# Editing a nanobody against a bacterial MmcQ/YjbR family protein

## The target and its site

The target is a bacterial DNA-binding protein of the MmcQ/YjbR family. Its site is a largely helical surface, bordered by loops, that mixes hydrophobic and charged side chains. All structures and changes in binding described here come from computation, not experiment.

Target sequence: MPKSRKDVTSNERFAKIVKALSGHPGVTPPSDTTQSRKKFGSSGLKINDKIFAMISSKGEFVVKLPEQRVDGLVTSGKGKRFDPGHGRLMKEWLTVETTSEKVWLQLAKEAMEFVASKT

Starting nanobody sequence: EVQLVESGGGLVQPGRSLTLSCAASGFTVATKLMGWYRQAPGKQRELVAAIGIFSSKYIDSVRGRFTISRDNAKNSIYLQMNSLRPEDTALYYCARSAGYEVEGFEGDYWGQGTQVTVSS

Numbering is sequential along each chain and follows no antibody scheme. The site centres on the target's helical stretch from Lys109 to Ser117, which includes the acidic Glu110 and Glu113. All three of the binder's complementarity-determining loops reach it: Lys32 of CDR1 binds the backbone at its end, Ile53 and Phe54 of CDR2 cover target Met112, and Tyr100 of CDR3 meets target Phe114. Every edit is to the binder, and each variant is built on and compared with the baseline, the best design so far.

## CDR1 and CDR3 on either side of the helix

The pair p.Thr31Ile and p.Tyr100Trp likely disfavors complex formation strongly, and the prediction yields no reliable pose. In the baseline, binder Thr31 hydrogen-bonds to target Asn48, while binder Tyr100 lies against target Pro66, Glu110, Glu113 and Phe114 and hydrogen-bonds to Glu110. Both edits remove a hydroxyl and add bulk, so either could be responsible.

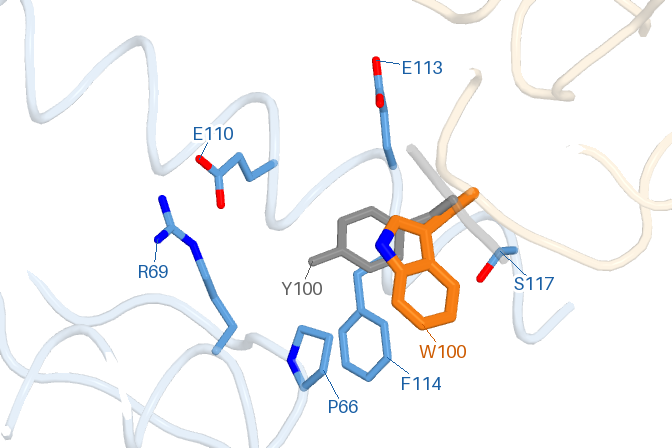
The p.Tyr100Trp edit near target Pro66, Glu110, Glu113 and Phe114, with the old side chain gray, the new one orange and target residues blue. In every panel, a dashed line is a polar contact in that particular model; only those that persist from model to model count as bonds in the text.

## CDR2 and neighbouring loops around target Glu113

According to the structural model, p.Gly52Ser with p.Ser55Asn increases binding to the target. Neither original CDR2 residue makes a steady contact. Binder Ser52 now hydrogen-bonds to target Glu113, which binder Asn55 just grazes. A small hydroxyl donor suits a carboxylate and plausibly explains the gain, although the edits are not tested separately. Both enter the baseline.

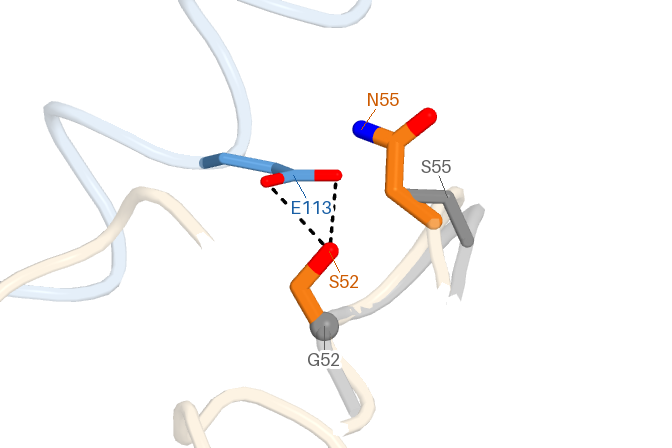
The p.Gly52Ser and p.Ser55Asn edits beside target Glu113.

In the variant combining p.Ile53Met, p.Phe54Asn and p.Gly99Ala, the binder's predicted hold on the target is much weaker, and its placement is uncertain. In the baseline, binder Phe54 rests against target Leu21, His24, Lys109, Met112 and Glu113, with binder Ile53 alongside. A small polar asparagine probably cannot replace that ring. The flexible methionine may also contribute, as may the added methyl near target Ser117.

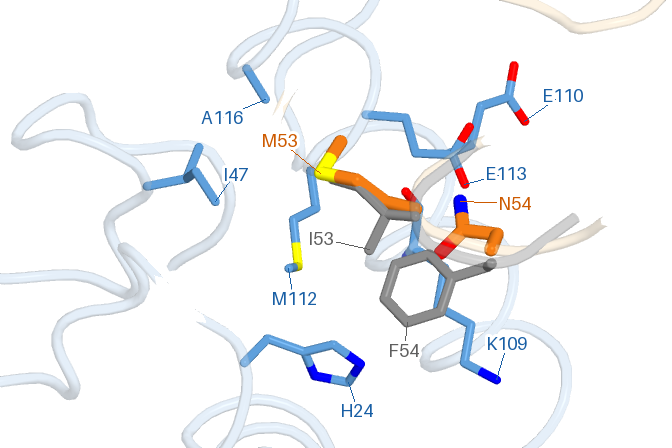
The p.Phe54Asn and p.Ile53Met edits overlaid on the baseline pose, near target His24, Lys109, Met112 and Glu113.

Together, p.Thr31Leu and p.Ile53Lys are predicted to disfavor complex formation greatly, leaving no dependable pose. Binder Ile53 normally leans on target Met112 and Glu113. Lysine could in principle pair with the glutamate, but it gives up a branched hydrophobic surface. Leucine may crowd the edge of the site, where the baseline's Thr31 lightly touches target Pro25, Ile47, Asn48 and Ala116.

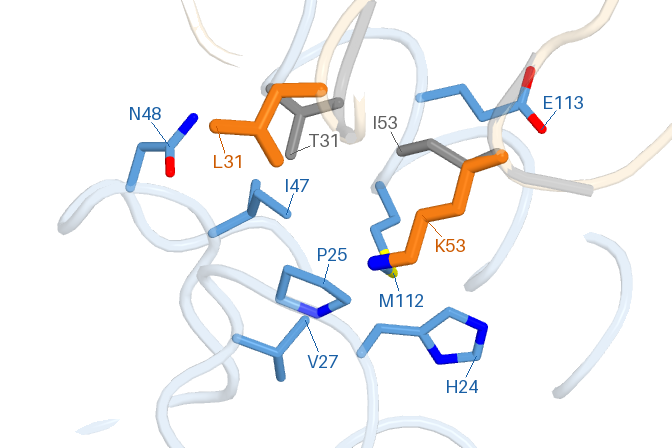
The p.Ile53Lys and p.Thr31Leu edits overlaid on the baseline pose, near target Pro25, Asn48, Met112 and Glu113.

In the model, p.Ser56Thr with p.Gly107Ala leaves binding essentially unaffected. These positions, in CDR2 and CDR3 respectively, make no lasting target contact before or after. Binder Lys32 gains a hydrogen bond to the backbone of target Ser117 without evident benefit, and the baseline stays as it is.

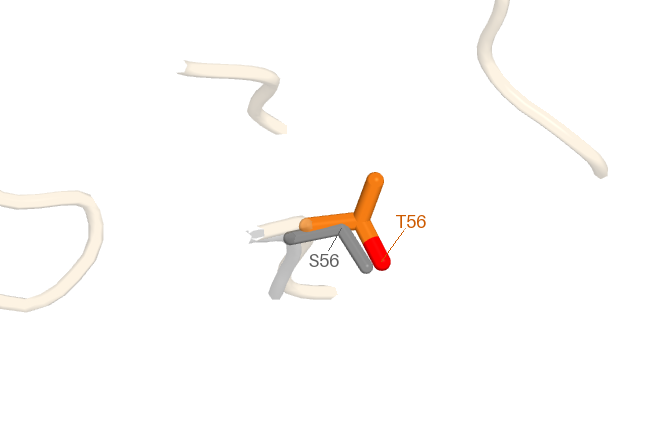
The p.Ser56Thr edit, with no target residue close enough to draw.

With p.Thr31Arg and p.Ser52Tyr, the binder's computed hold is far weaker, and no bound arrangement is well supported. Tyrosine keeps a hydroxyl but carries it much farther from the backbone, probably too far to reproduce the bond from binder Ser52 to target Glu113. Arginine also puts a long, charged chain where compact threonine only skims the target.

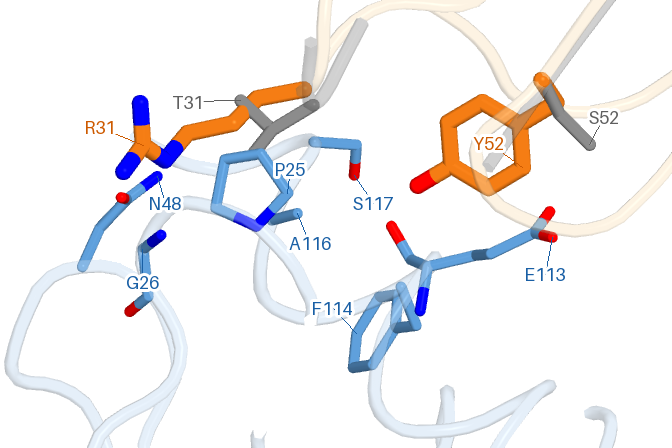
The p.Thr31Arg and p.Ser52Tyr edits overlaid on the baseline pose, near target Pro25, Asn48 and Glu113.

## The aromatic contacts of CDR2 and CDR3

Combining p.Phe54Asn and p.Tyr100Trp is expected to disfavor complex formation strongly, and no credible pose emerges. The edits alter both the ring against target Leu21 and Met112 and the ring against target Pro66 and Phe114. A larger CDR3 aromatic does not appear to offset the missing CDR2 ring, and may itself fit poorly.

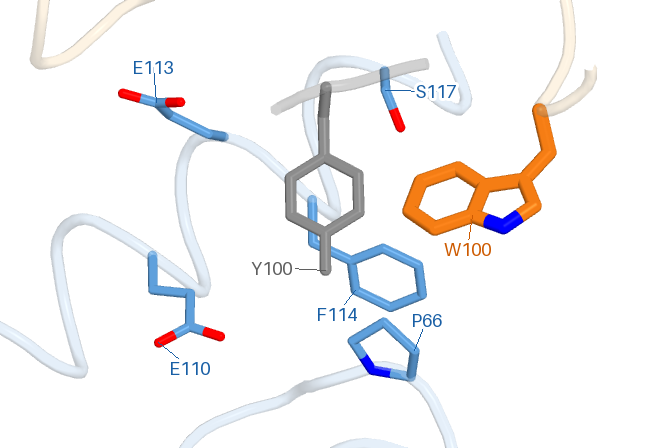
The p.Tyr100Trp edit overlaid on the baseline pose, near target Pro66, Glu110, Glu113 and Phe114.

According to the structural model, p.Phe54Trp with p.Asn55His sharply decreases binding, and the binder cannot be placed reliably. Tryptophan preserves aromatic character, so the patch around target Leu21, His24 and Met112 may select for size and shape too. However, histidine replaces an asparagine bordering target Glu113 and could also account for the loss.

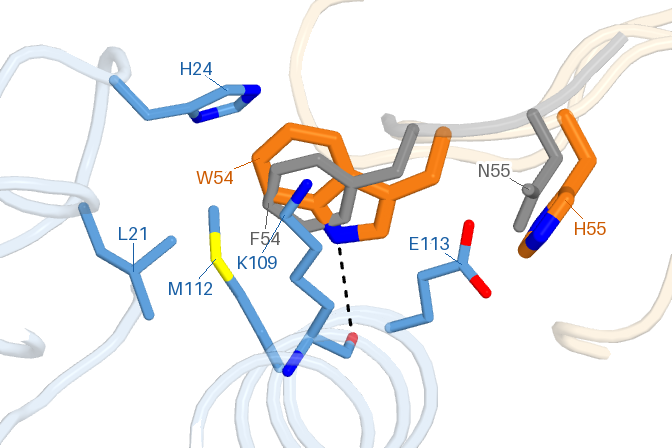
The p.Phe54Trp and p.Asn55His edits near target Leu21, His24, Met112 and Glu113.

In the p.Ala30Leu and p.Tyr100Met variant, the predicted hold is much weaker, with no settled pose. Binder Ala30 sits against target Pro25, where leucine may be too large. Methionine remains hydrophobic but lacks the flat face that binder Tyr100 presents to target Pro66 and Phe114, both natural partners for an aromatic ring.

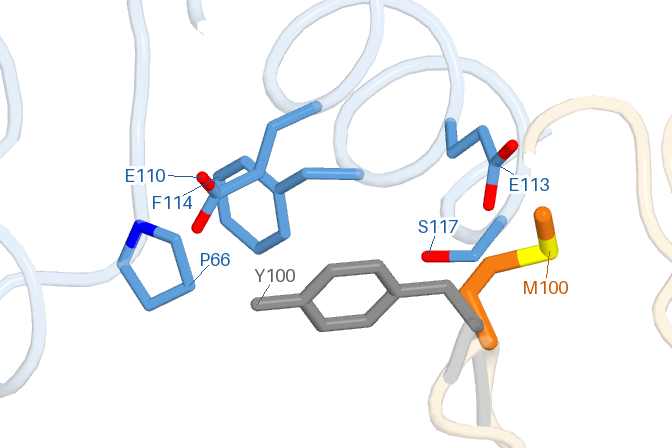
The p.Tyr100Met edit overlaid on the baseline pose, near target Pro66, Glu113 and Phe114.

The pair p.Thr31Gln and p.Phe54Asp likely disfavors complex formation severely, as the prediction finds no convincing complex. Aspartate removes the binder's Phe54 ring and would bring negative charge to a partly hydrophobic patch beside target Glu113. Glutamine keeps the CDR1 position polar but lengthens it, with an effect that cannot be separated.

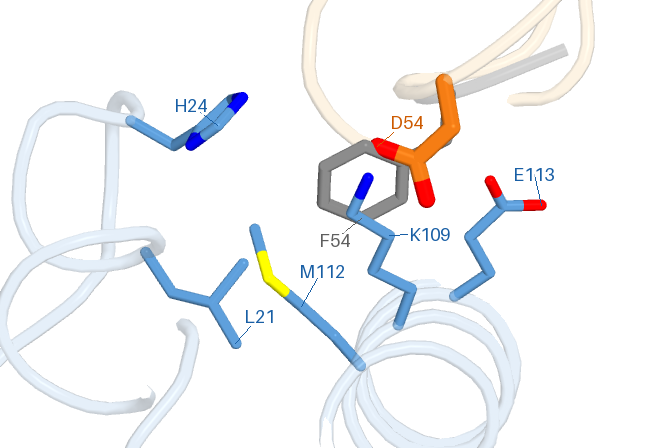
The p.Phe54Asp edit overlaid on the baseline pose, near target Leu21, Lys109, Met112 and Glu113.

Modelling indicates that p.Thr31Val with p.Phe54Gly greatly decreases binding and leaves the pose undetermined. Valine is close to threonine in size, though it lacks the hydroxyl. Glycine removes the whole side chain that covers target Leu21 and Met112 and may loosen CDR2, making it the more plausible cause on chemical grounds.

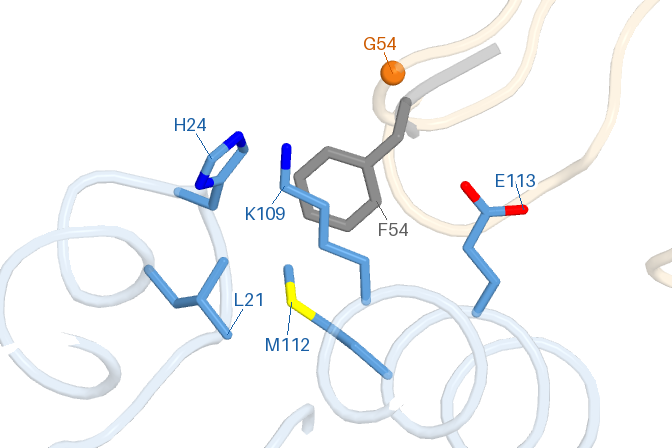
The p.Phe54Gly edit overlaid on the baseline pose, near target Leu21, His24 and Met112.

With p.Ser52Ile, p.Phe54Leu and p.Gly99Pro, the binder's expected hold is far weaker, and no trustworthy pose results. Isoleucine's side chain cannot hydrogen-bond to target Glu113, leucine offers less surface than phenylalanine, and proline constrains the CDR3 backbone near target Ser117. Any of these could undermine the interface.

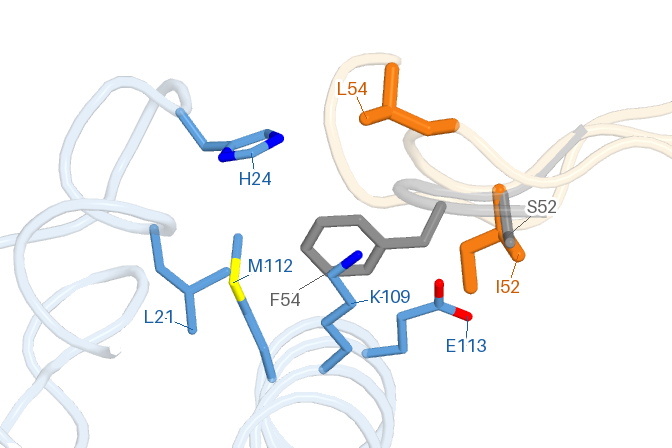
The p.Phe54Leu and p.Ser52Ile edits overlaid on the baseline pose, near target Leu21, Met112 and Glu113.

## Charged positions in CDR3

Together, p.Lys57Tyr and p.Glu101Lys are predicted to favor complex formation. Binder Glu101 sits near the like-charged target Glu110, whereas Lys101 forms a salt bridge with it, despite approaching target Arg69. Binder Tyr100 regains packing and a hydrogen bond with target Glu110, and binder Lys32 bonds to the backbone of target Ala116, although binder Phe54 loses its backbone bond to target Glu113. Binder position 57 makes no steady contact either way, so charge reversal is the likelier, though unisolated, cause. Both edits join the baseline.

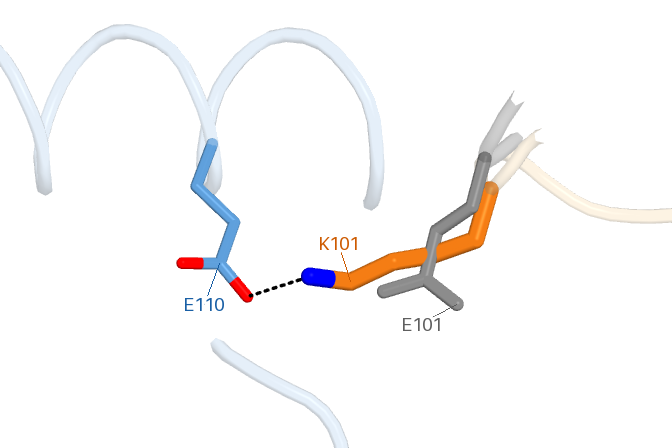
The p.Glu101Lys edit beside target Glu110.

According to the structural model, p.Gly104Thr with p.Glu106Thr leaves binding about the same. Neither CDR3 position engages the target steadily in either form, which suggests that removing a negative charge does little away from the site. These edits are not kept.

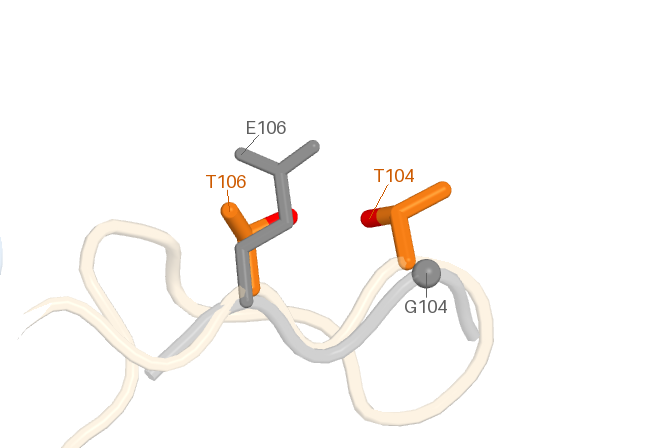
The p.Gly104Thr and p.Glu106Thr edits, with no target residue near enough to show.

## CDR2 and CDR1 along the helix and its end

In the p.Ser52Asp and p.Phe54Thr variant, the computed hold is much weaker, and the binder lacks a well-defined placement. Aspartate would face target Glu113 with a like charge in place of a hydrogen-bond donor. Threonine is probably too short to span the patch that binder Phe54 covers.

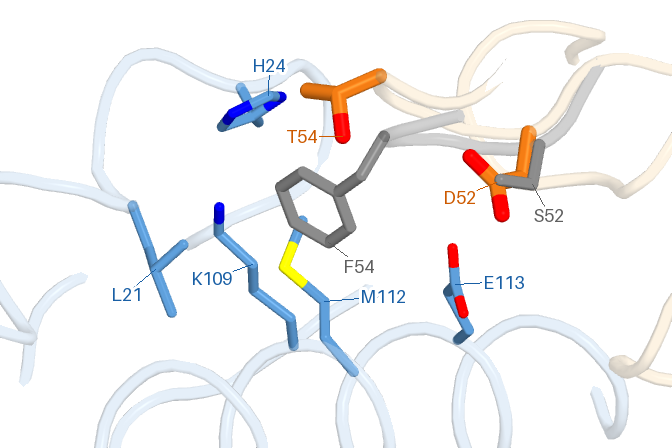
The p.Phe54Thr and p.Ser52Asp edits overlaid on the baseline pose, near target Leu21, Met112 and Glu113.

The pair p.Thr31Tyr and p.Lys32Thr is expected to disfavor complex formation strongly. Binder Lys32 hydrogen-bonds to the backbone of target Ala116 and Thr119, whereas the shorter threonine makes no stable contact. Binder Tyr31 rests on target Asn48, but the pose shifts and binder Ala30 leaves target Pro25. Lost reach and added bulk may both displace CDR1.

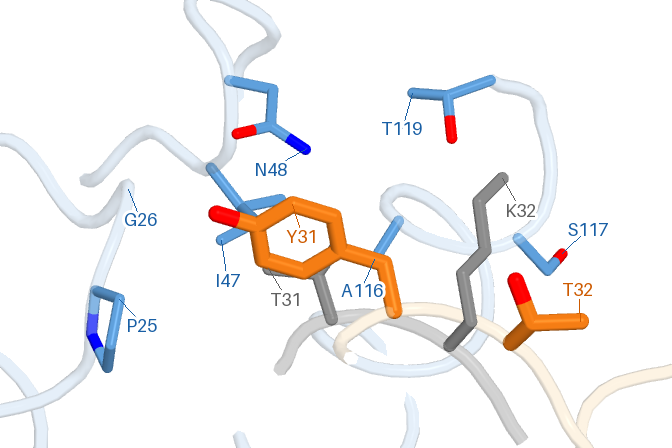
The p.Thr31Tyr and p.Lys32Thr edits near target Pro25, Asn48, Ala116 and Thr119.

In the model, p.Thr31Tyr with p.Ile53Thr greatly decreases binding. Binder Tyr31 lies against target Ile47, Asn48 and Ala116 and hydrogen-bonds to Asn48, yet binder Ala30 loses target Pro25 and binder Lys32 loses its bond to target Ala116. Binder Thr53 touches target Glu113 and makes a backbone hydrogen bond to it, but gives up isoleucine's contacts with target His24 and Met112. The new contacts apparently do not repay those lost.

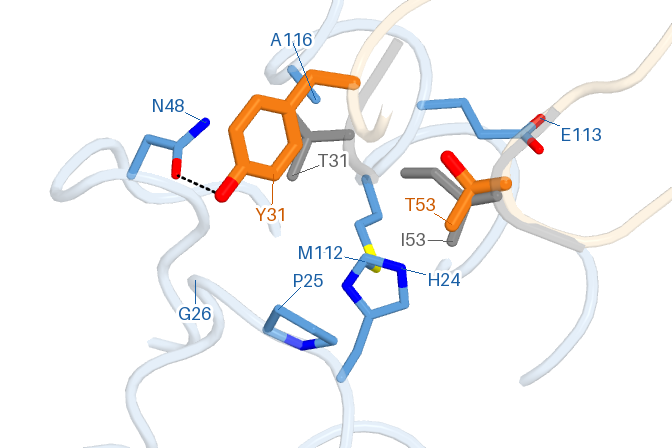
The p.Thr31Tyr and p.Ile53Thr edits near target His24, Asn48, Met112 and Glu113.

## The margins of CDR2 and CDR3

In the variant combining p.Ser56Thr, p.Ala98Gly and p.Gly107Ala, the binder's predicted hold is stronger. Binder position 98 only brushes target Ser117 before and after, and the other two make no steady contact, so direct contacts do not explain the gain. Elsewhere, binder Ile53 and Phe54 gain backbone hydrogen bonds to target Glu113, suggesting a subtle resettling. The earlier neutral result for p.Ser56Thr with p.Gly107Ala points toward p.Ala98Gly, but it comes from a different baseline. All three edits are kept.

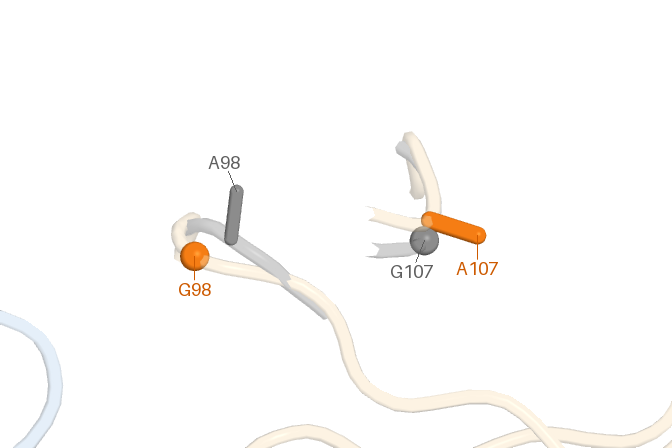
The p.Ala98Gly and p.Gly107Ala edits, with no target residue close enough to draw.

## The whole interface

This last variant is the best overall, carrying p.Gly52Ser, p.Ser55Asn, p.Ser56Thr, p.Lys57Tyr, p.Ala98Gly, p.Glu101Lys and p.Gly107Ala. It is predicted to bind far better than the starting design, with moderate confidence in the modelled interface.

Final nanobody sequence: EVQLVESGGGLVQPGRSLTLSCAASGFTVATKLMGWYRQAPGKQRELVAAISIFNTYYIDSVRGRFTISRDNAKNSIYLQMNSLRPEDTALYYCARSGGYKVEGFEADYWGQGTQVTVSS

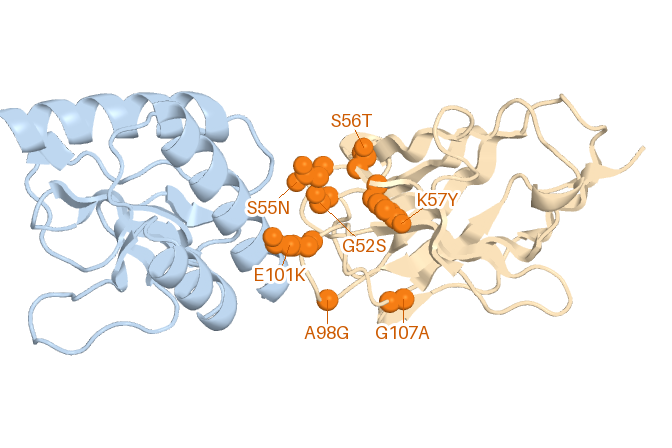
The final complex, with the target pale blue, the binder pale orange and side chains that differ from the start as orange spheres.

The predictions favor a binder that preserves its hydrophobic contacts and complements the target's glutamates. In CDR2, that means branched Ile53 against target Met112, the Phe54 ring over target Leu21, His24 and Met112, and a small donor, Ser52, for target Glu113. In CDR3, it means Tyr100 against target Pro66 and Phe114, with that tyrosine and a positive Lys101 both engaging target Glu110. In CDR1, they favor compact Ala30 and Thr31, and a long Lys32 that reaches the target backbone at the end of the helix.

The predictions argue against acidic side chains facing those glutamates, bulk at binder positions 30, 31 and 52, and replacing binder Lys32, Ile53, Phe54 or Tyr100, even with a similar residue where one is tried. Because every variant combines edits, these preferences for individual positions remain inferences.